The starting design is an 88-residue minibinder with three helices, set against a secretion system C-terminal sorting domain-containing protein from Bacteroidota.

Target sequence: MKLLYKIFLLAMLPLGFMVQDVKAQNVEQQRTLSTSDKKMIAYPIPANSAVYFKISVALRNEAKTVELVNVIGKTVAIQNINADGNDIVFGGLNQLPEGIYIGVMKNTEGKIIQTTKLMIQH

Starting binder: DEEDEDEEEEKLVEVLILIKRFENGQYPPGISKEEMREIFEKYLEYIKRYLEKRLEEKKDEEKREELEKEYKEQVEKVEKIMEKFLED

Co-folded model of the target and the binder:
């Protein structure tokens, strides 16, 4: 029993590492299919002059704003989430320094409900 | 060198997201005071490095002053959050 337990632990560790890529994607897909409507995706990555945020229908019911935040933690741009269903766009990115940014989605209470990473490169 | 910068960048993003949640009172369940201190310290270290790199790139004195002001304001905000959370 103790040796069998060790073998299971060793198998679980490498399997957990590999399965994180595949199983996380499969679990994410199943979770996404059941709760899949709560997603925000930034594109393109890297962004040049503009970045778009695709927001699932379910998130649009909760969401109020998306903020573009720099690595210092300062909000450099804000967009309201409209009912029209269009992707959210931040233009004029050539004025911003190259680097990592995050998109921060807040609900009507000001709570952060989604975040996503993006890269700006000119 | 480049692999180190990529790992550091990913850690910065993770810490930045946590700090933004802390600003909104959104804390990980069961986080210890020591873990919180480490997060704050890593964040402050990362934004200091960011500031130093950006100041080397900026020749415009007005833009450098703006960046330093942004940095100081963010550091002050984060330090207040840290003090409040670590308070017994």
């Amino acid at each position: 029993m103790k040796l069998l337990y060790k073998i299971f632990l060793l198998a679980m560790l490498p399997l957990g590492f590999m399965v994180q890529d595949v199983k996380a994607q499969n679990v994410e897909q199943q979770r996404t299919l059941s709760t899949s409507d709560k997603k925000m995706i930034a594109y393109p990555i890297p962004a040049n002059s503009a970045v778009y945020f695709k927001i699932s229908v379910a998130l649009r019911n909760e969401a109020k704003t998306v903020e573009l935040v720099n690595v210092i933690g300062k909000t450099v741009a804000i967009q309201n989430i409209n009912a029209d269903g269009n992707d959210i766009v931040f233009g004029g990115l050539n004025q911003l320094p190259e680097g990592i940014y995050i998109g921060v989605m807040k609900n009507t209470e000001g709570k952060i409900i989604q975040t996503t990473k993006l890269m700006i490169q000119h | 060198d480049e692999e180190d910068e990529d790992e550091e960048e990913e850690k910065l993003v993770e810490v930045l997201i946590l700090i933004k949640r802390f600003e909104n009172g959104q804390y990980p369940p069961g986080i210890s005071k020591e873990e919180m201190r480490e997060i704050f310290e890593k964040y402050l270290e990362y934004i200091k490095r960011y500031l130093e790199k950006r100041l080397e790139e900026k020749k415009d004195e007005e833009k450098r002053e703006e960046l330093e002001k942004e940095y100081k304001e963010q550091v002050e905000k984060v330090e207040k959050i840290m003090e409040k959370f670590l308070e017994d």

All structures and binding outcomes here are computer predictions, judged by a model's scoring of the interface, and none is measured.

Helix 1 supplies most of the interface. Binder L12, L16 and I17 lie against target V71, I102 and T115, while binder E10 forms a salt bridge with target K117. Binder R21, N24 and Q26 gather around target I112, and helices 2 and 3 meet the target loop from V71 to K74. Below, residues belong to the binder unless marked as the target's, and each candidate is made from the incumbent, the best design so far.

## Candidate 1

R21 touches target I112 and hydrogen-bonds to its backbone, while E70 on helix 3 rests against target K74. What do the aromatic edits R21Y and E70W do?

Prediction: Modelled affinity hardly moves, and the starting design stays. In a shifted pose, Y21 meets target I112 and T115, and W70 meets target I72. This new packing may offset the lost hydrogen bond and Q74's lost contacts.

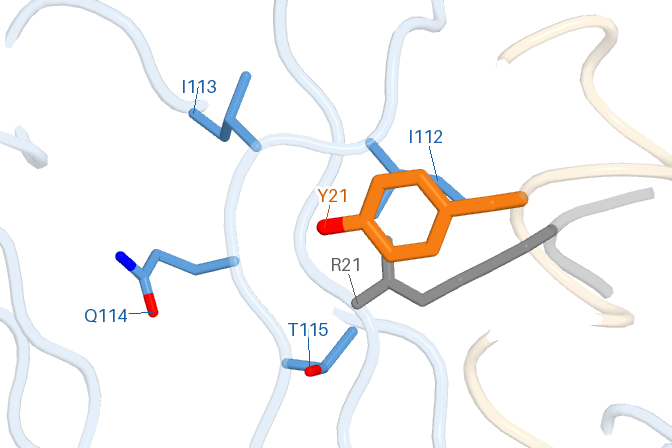
R21Y near target I112 and T115, with the old side chain gray, the new one orange and target residues blue. Only one of the repeated predictions is pictured each time, with dashes for its possible hydrogen bonds; some don't hold up in repeat predictions, and the text doesn't count them.

## Candidate 2

On helix 1, I17 touches target T115, and K20 contacts target V69 and bonds to the target's G73 backbone. How do I17Y and K20Y fare?

Prediction: The candidate is far less likely to bind, by the model. No reliable pose emerges; two bulky rings may crowd this face of the helix.

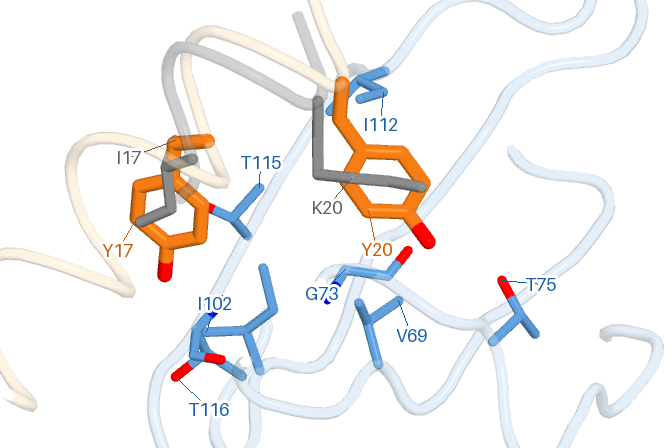
K20Y and I17Y laid onto the earlier pose, near target V69, G73 and T115.

## Candidate 3

E10 pairs with target K117, L16 and I17 cover target V71, I102 and T115, and Y50 touches target V71 and I72. What follows from E10K, L16P, I17P and Y50F?

Prediction: Computed affinity falls steeply, and the binder cannot be placed with confidence. Prolines probably disrupt helix 1, and lysine may repel target K117, though the edits cannot be judged separately.

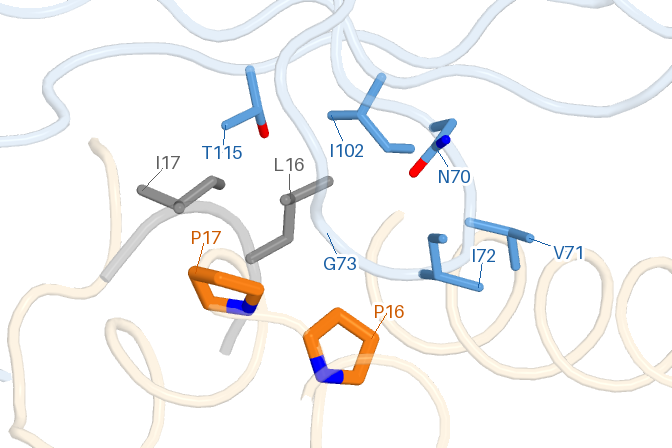
L16P and I17P near target V71, I102 and T115.

## Candidate 4

R54 on helix 2 makes no consistent contact with the target. Does reversing its charge with R54D matter?

Prediction: The candidate is superior by the score and becomes the incumbent. D54 also lacks a lasting contact, but the pose shifts: K20 gains a hydrogen bond to target T75, and Q74 one to the target's G73 backbone. The benefit appears indirect.

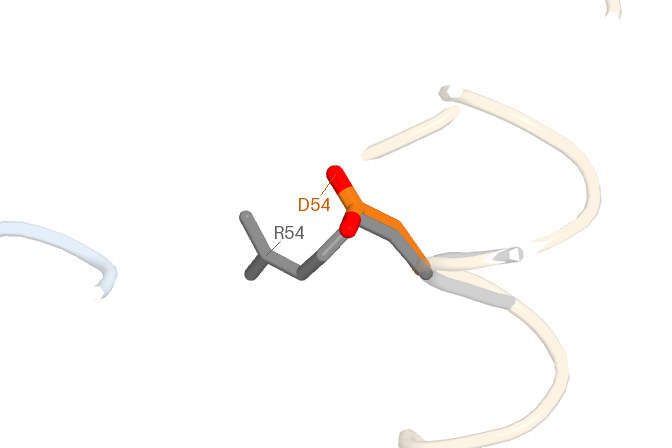
R54D, with the old binder laid onto the new pose and no target residue near enough to draw.

## Candidate 5

K20 bonds to target G73 and T75, loop residue Q26 bonds to the target's I112 backbone, and E70 pairs with target K74. L18 has no regular target partner. What about L18R, K20Q, Q26D and E70F?

Prediction: The modelled effect is strongly negative, with no trustworthy pose. Disturbing several polar contacts at once may be responsible.

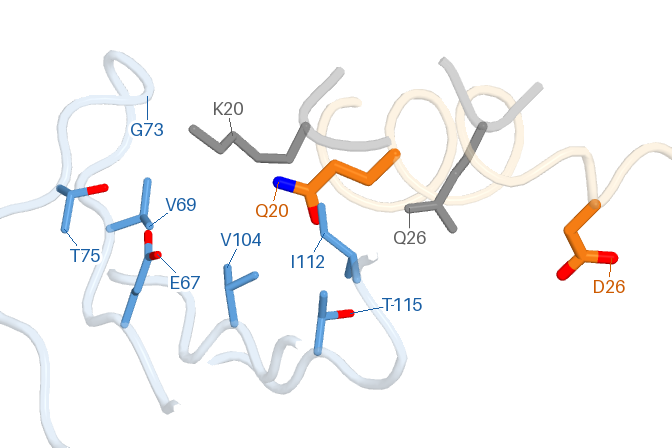
K20Q and Q26D near target G73, T75 and I112.

## Candidate 6

K77 on helix 3 has no stable contact with the target. Does K77R, which keeps the charge, make a difference?

Prediction: The candidate is about level by the score and is set aside. The pose moves, but arginine finds no lasting partner either.

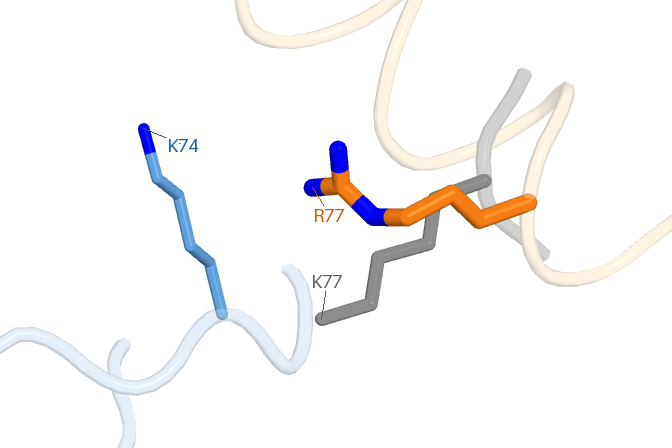
K77R near target K74.

## Candidate 7

R21 holds target I112 by packing and a backbone hydrogen bond, while E38 on helix 2 has no steady target partner. What happens with the charge reversals R21E and E38K?

Prediction: Expected affinity is about the same, so the incumbent stays. The pose shifts and E21 only grazes target I112, suggesting that arginine's bond is dispensable here.

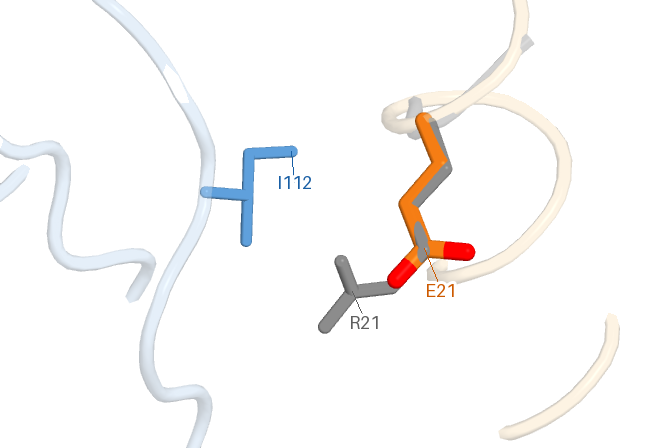
R21E beside target I112, with the old binder laid onto the new pose.

## Candidate 8

V13 touches target I102 and K117, and K20 lies against target V69 while bonding to target G73 and T75. L51 and D54 lack consistent target contacts. How do V13A, K20L, L51V and D54R turn out?

Prediction: This candidate is predicted to bind more tightly and takes over as incumbent, restoring R54. A13 and V51 make only light contacts, and L20 brushes target V69, V104 and I112. In the shifted pose, E9 bonds to the backbone of target I100 and E10 rests against that residue. A smaller residue 13 may let the helix settle, and leucine may suit its nonpolar surroundings, but no edit is tested alone.

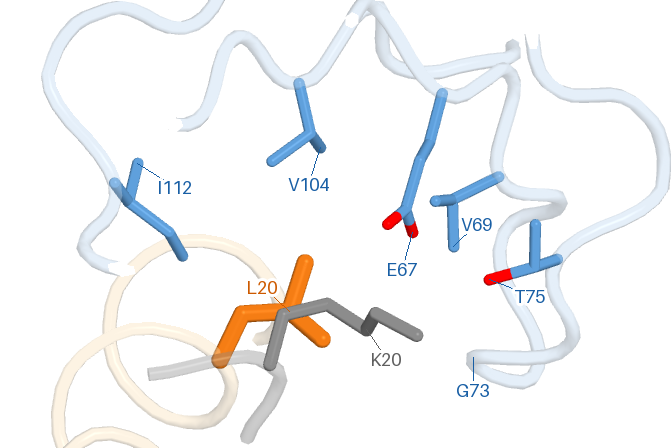
K20L near target V69, V104 and I112.

## Candidate 9

E14 now forms a salt bridge with target K117, and I47 on helix 2 touches target I72. What do E14S and I47Y bring?

Prediction: Modelled affinity drops sharply. S14 still hydrogen-bonds to target K117 and Y47 still meets target I72, but the pose shifts, and R21 and Q26 lose their bonds to the target's I112 backbone. The missing charge, the larger ring or both could be responsible.

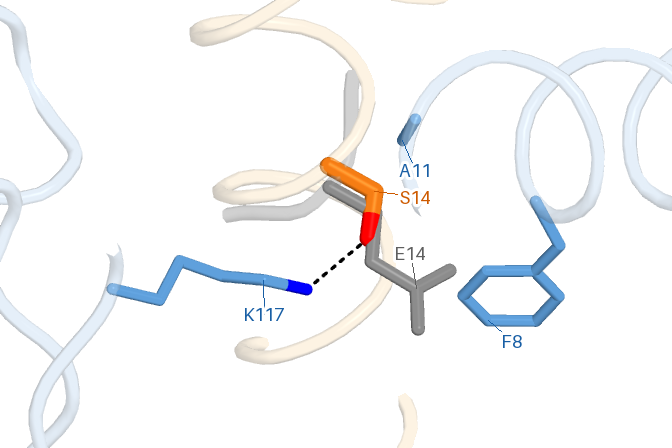
E14S near target K117, with the old binder laid onto the new pose.

## Candidate 10

L20 lightly touches target V69, V104 and I112. Does moving its branch point with L20I matter?

Prediction: The computed effect is neutral, and leucine stays. I20 skims target V69 and I112, while N24 gains backbone bonds to the target and R21 loses one. Either aliphatic shape seems acceptable.

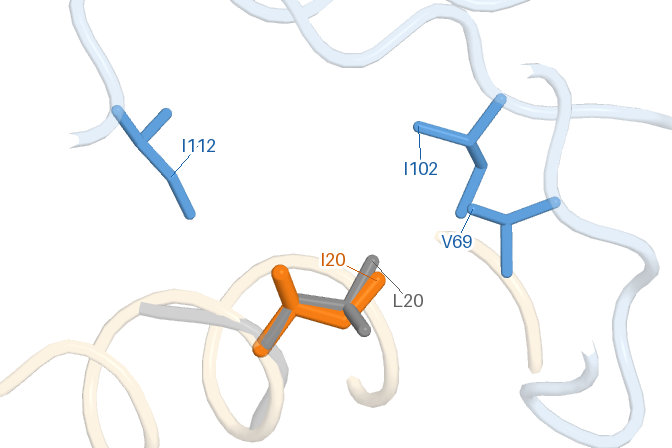
L20I near target V69, I102 and I112, with the old binder laid onto the new pose.

## Candidate 11

A13 grazes target I102 and K117, and I17 presses against them. Q26 holds target I112, and E70 pairs with target K74. What comes of A13W, I17T, Q26F and E70F?

Prediction: Binding is much less likely, by the model, and no dependable pose is found. Tryptophan may overfill position 13, and neither phenylalanine can reproduce the polar bond it replaces.

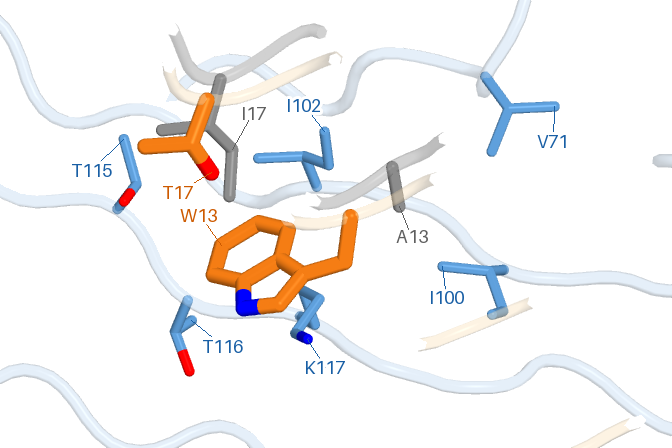
A13W and I17T laid onto the earlier pose, near target I100, I102 and K117.

## Candidate 12

E9 on helix 1 lies against target G99 and I100, bonding to the latter's backbone. How does the shorter, neutral side chain of E9N do?

Prediction: Expected affinity barely changes, and glutamate stays. N9 only brushes target I100 in a shifted pose, so the backbone bond seems inessential.

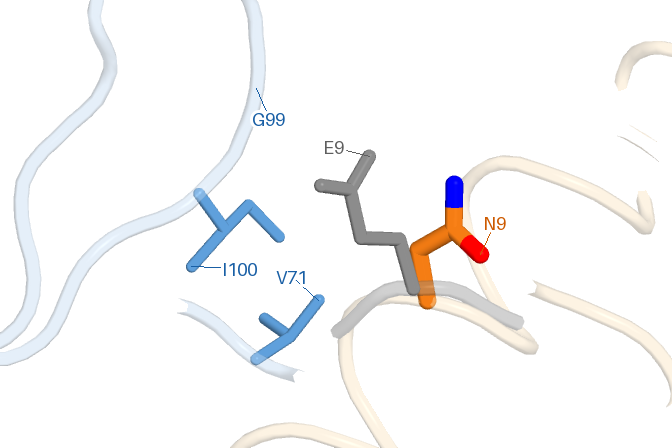
E9N near target G99 and I100.

## Candidate 13

A13 lightly contacts target V71, I100, I102 and K117, and K77 just reaches target G73. What is the effect of A13L and K77R?

Prediction: The candidate is predicted to bind more weakly. L13 packs against target V71, I100 and I102, and R77 bonds to the target's G73 backbone, but E9 and E10 lose contacts around target I100. Since K77R was neutral earlier, the likelier cause is leucine propping the helix away.

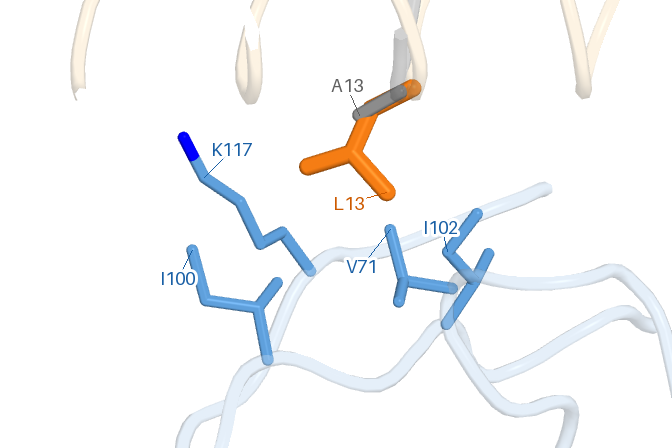
A13L among target V71, I100 and I102, with the old binder laid onto the new pose.

## Candidate 14

L16 rests on target V71, G73 and I102, while F85 on helix 3 has no regular target contact. Where do L16A and F85I lead?

Prediction: Computed affinity rises, and both edits enter the incumbent. A16 scarcely touches the target, yet L20 now packs against target V69 and I102, and Y43 gains a bond to the target's V71 backbone. Less bulk may let these residues seat better, although F85I could also contribute.

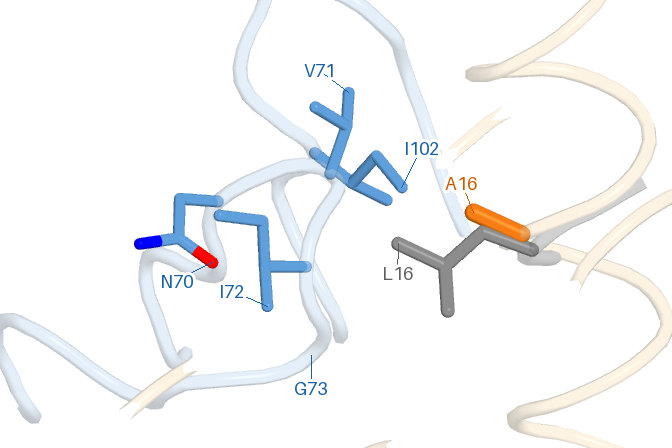
L16A near target V71, G73 and I102.

## Candidate 15

L12 touches target V71, R21 and N24 contact target I112, and Q74 on helix 3 bonds to the target's I72 backbone. How do L12A, R21Y, N24A and Q74M fare?

Prediction: The candidate is far inferior by the score. Y21 and A24 still meet target I112, but A12 hardly reaches target V71, and M74 packs without a hydrogen bond. The losses at positions 12 and 74 are plausible causes, though neither is isolated.

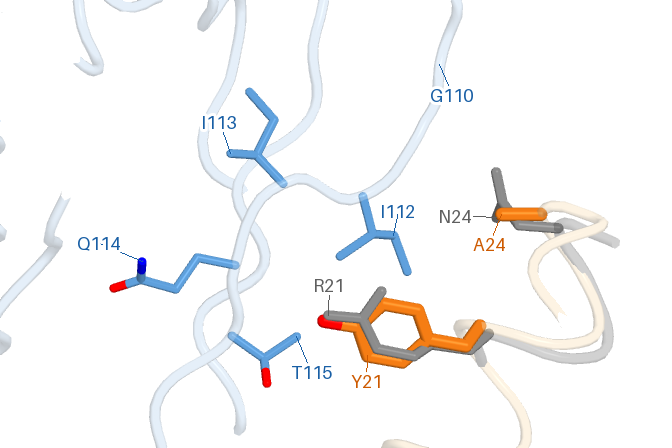
R21Y and N24A near target I112 and T115, with the old binder laid onto the new pose.

## Candidate 16

N24, at the end of helix 1, touches target I112 and bonds through its own backbone to target K111. What does the added charge of N24K do?

Prediction: Binding is about as likely, by the model, and asparagine stays. K24 keeps both contacts, which may explain why the like charge of nearby target K106 is tolerated.

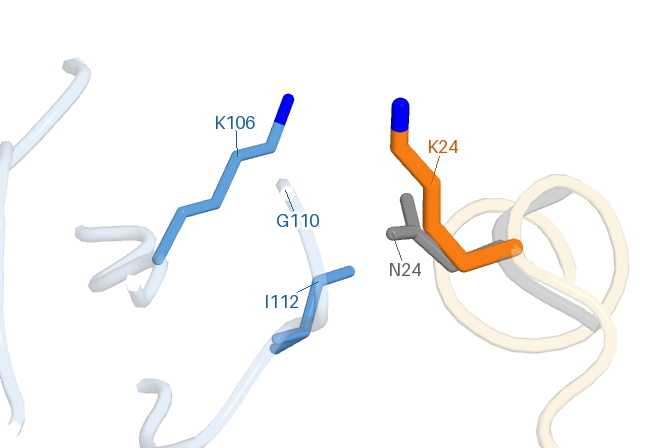
N24K near target K106 and I112, with the old binder laid onto the new pose.

## Candidate 17

L20 sits on target V69 and I102, and N24 on target I112. Y43 bonds to the backbone of target V71 and I72, and E70 to target N70 and K74. What results from L20Y, N24M, Y43I and E70F?

Prediction: The candidate is expected to bind far more weakly, and its pose is unresolved. Tyrosine may be too large at position 20, and I43 and F70 cannot form side-chain hydrogen bonds.

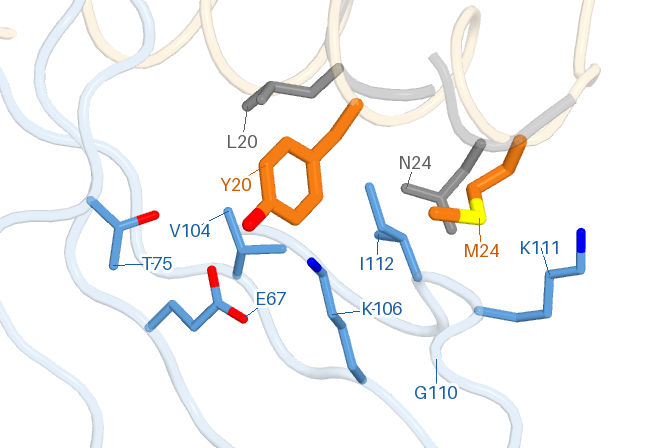
L20Y and N24M laid onto the earlier pose, near target V104, K106 and I112.

## Candidate 18

E14 pairs with target K117, and R21 bonds to the target's I112 backbone. What changes with E14D and R21Y?

Prediction: The modelled effect is negligible, and neither edit is kept. D14 preserves the salt bridge, while Y21 lies against target I112 and T115. Charge may matter more than length at position 14.

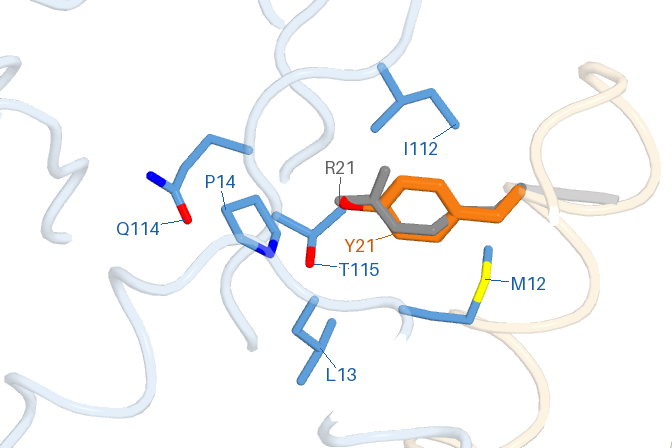
R21Y near target I112 and T115, with the old binder laid onto the new pose.

## Candidate 19

E7 on helix 1 has no lasting target contact, and N24 engages target K111 and I112. What do E7S and N24A do?

Prediction: Computed affinity holds about steady, and the incumbent remains. A24 loses the bond to target K111 but still touches target I112, which apparently suffices.

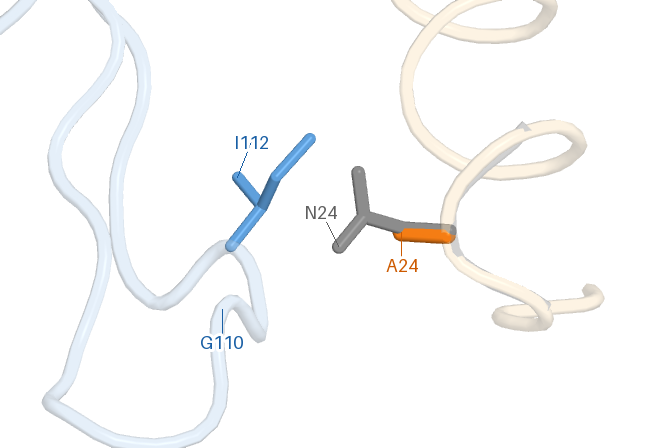
N24A near target G110 and I112, with the old binder laid onto the new pose.

## What this target wants

The best design is candidate 14, which differs from the start by V13A, L16A, K20L, L51V and F85I. It is predicted to bind far more tightly than the starting design, with a confidently modelled interface.

Final binder: DEEDEDEEEEKLAEVAILILRFENGQYPPGISKEEMREIFEKYLEYIKRYVEKRLEEKKDEEKREELEKEYKEQVEKVEKIMEKILED

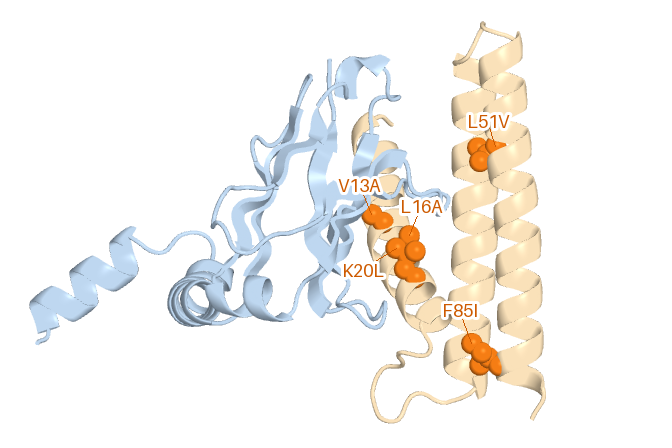
The final complex, with the target pale blue, the binder pale orange and side chains that differ from the start as orange spheres.

The predictions favor a compact nonpolar face on helix 1 against target V69, V71 and I102: alanine at 13 and 16, leucine or isoleucine at 20, and L12 and I17 retained. Acidic residues at 10 and 14 pair with target K117. Along the target loop from N70 to K74, the favored design uses Y43 and Q74 for backbone hydrogen bonds, Y50 and V51 for packing, and E70 for a salt bridge. Q26 holds the target's I112 backbone, while positions 9, 21 and 24 tolerate substitution.

Much of this evidence comes from combined edits, so individual roles remain inferences. With that caution, the predictions argue against prolines in helix 1, bulk at 13, tyrosine at 17, 20 or 47, and removing several polar contacts at once.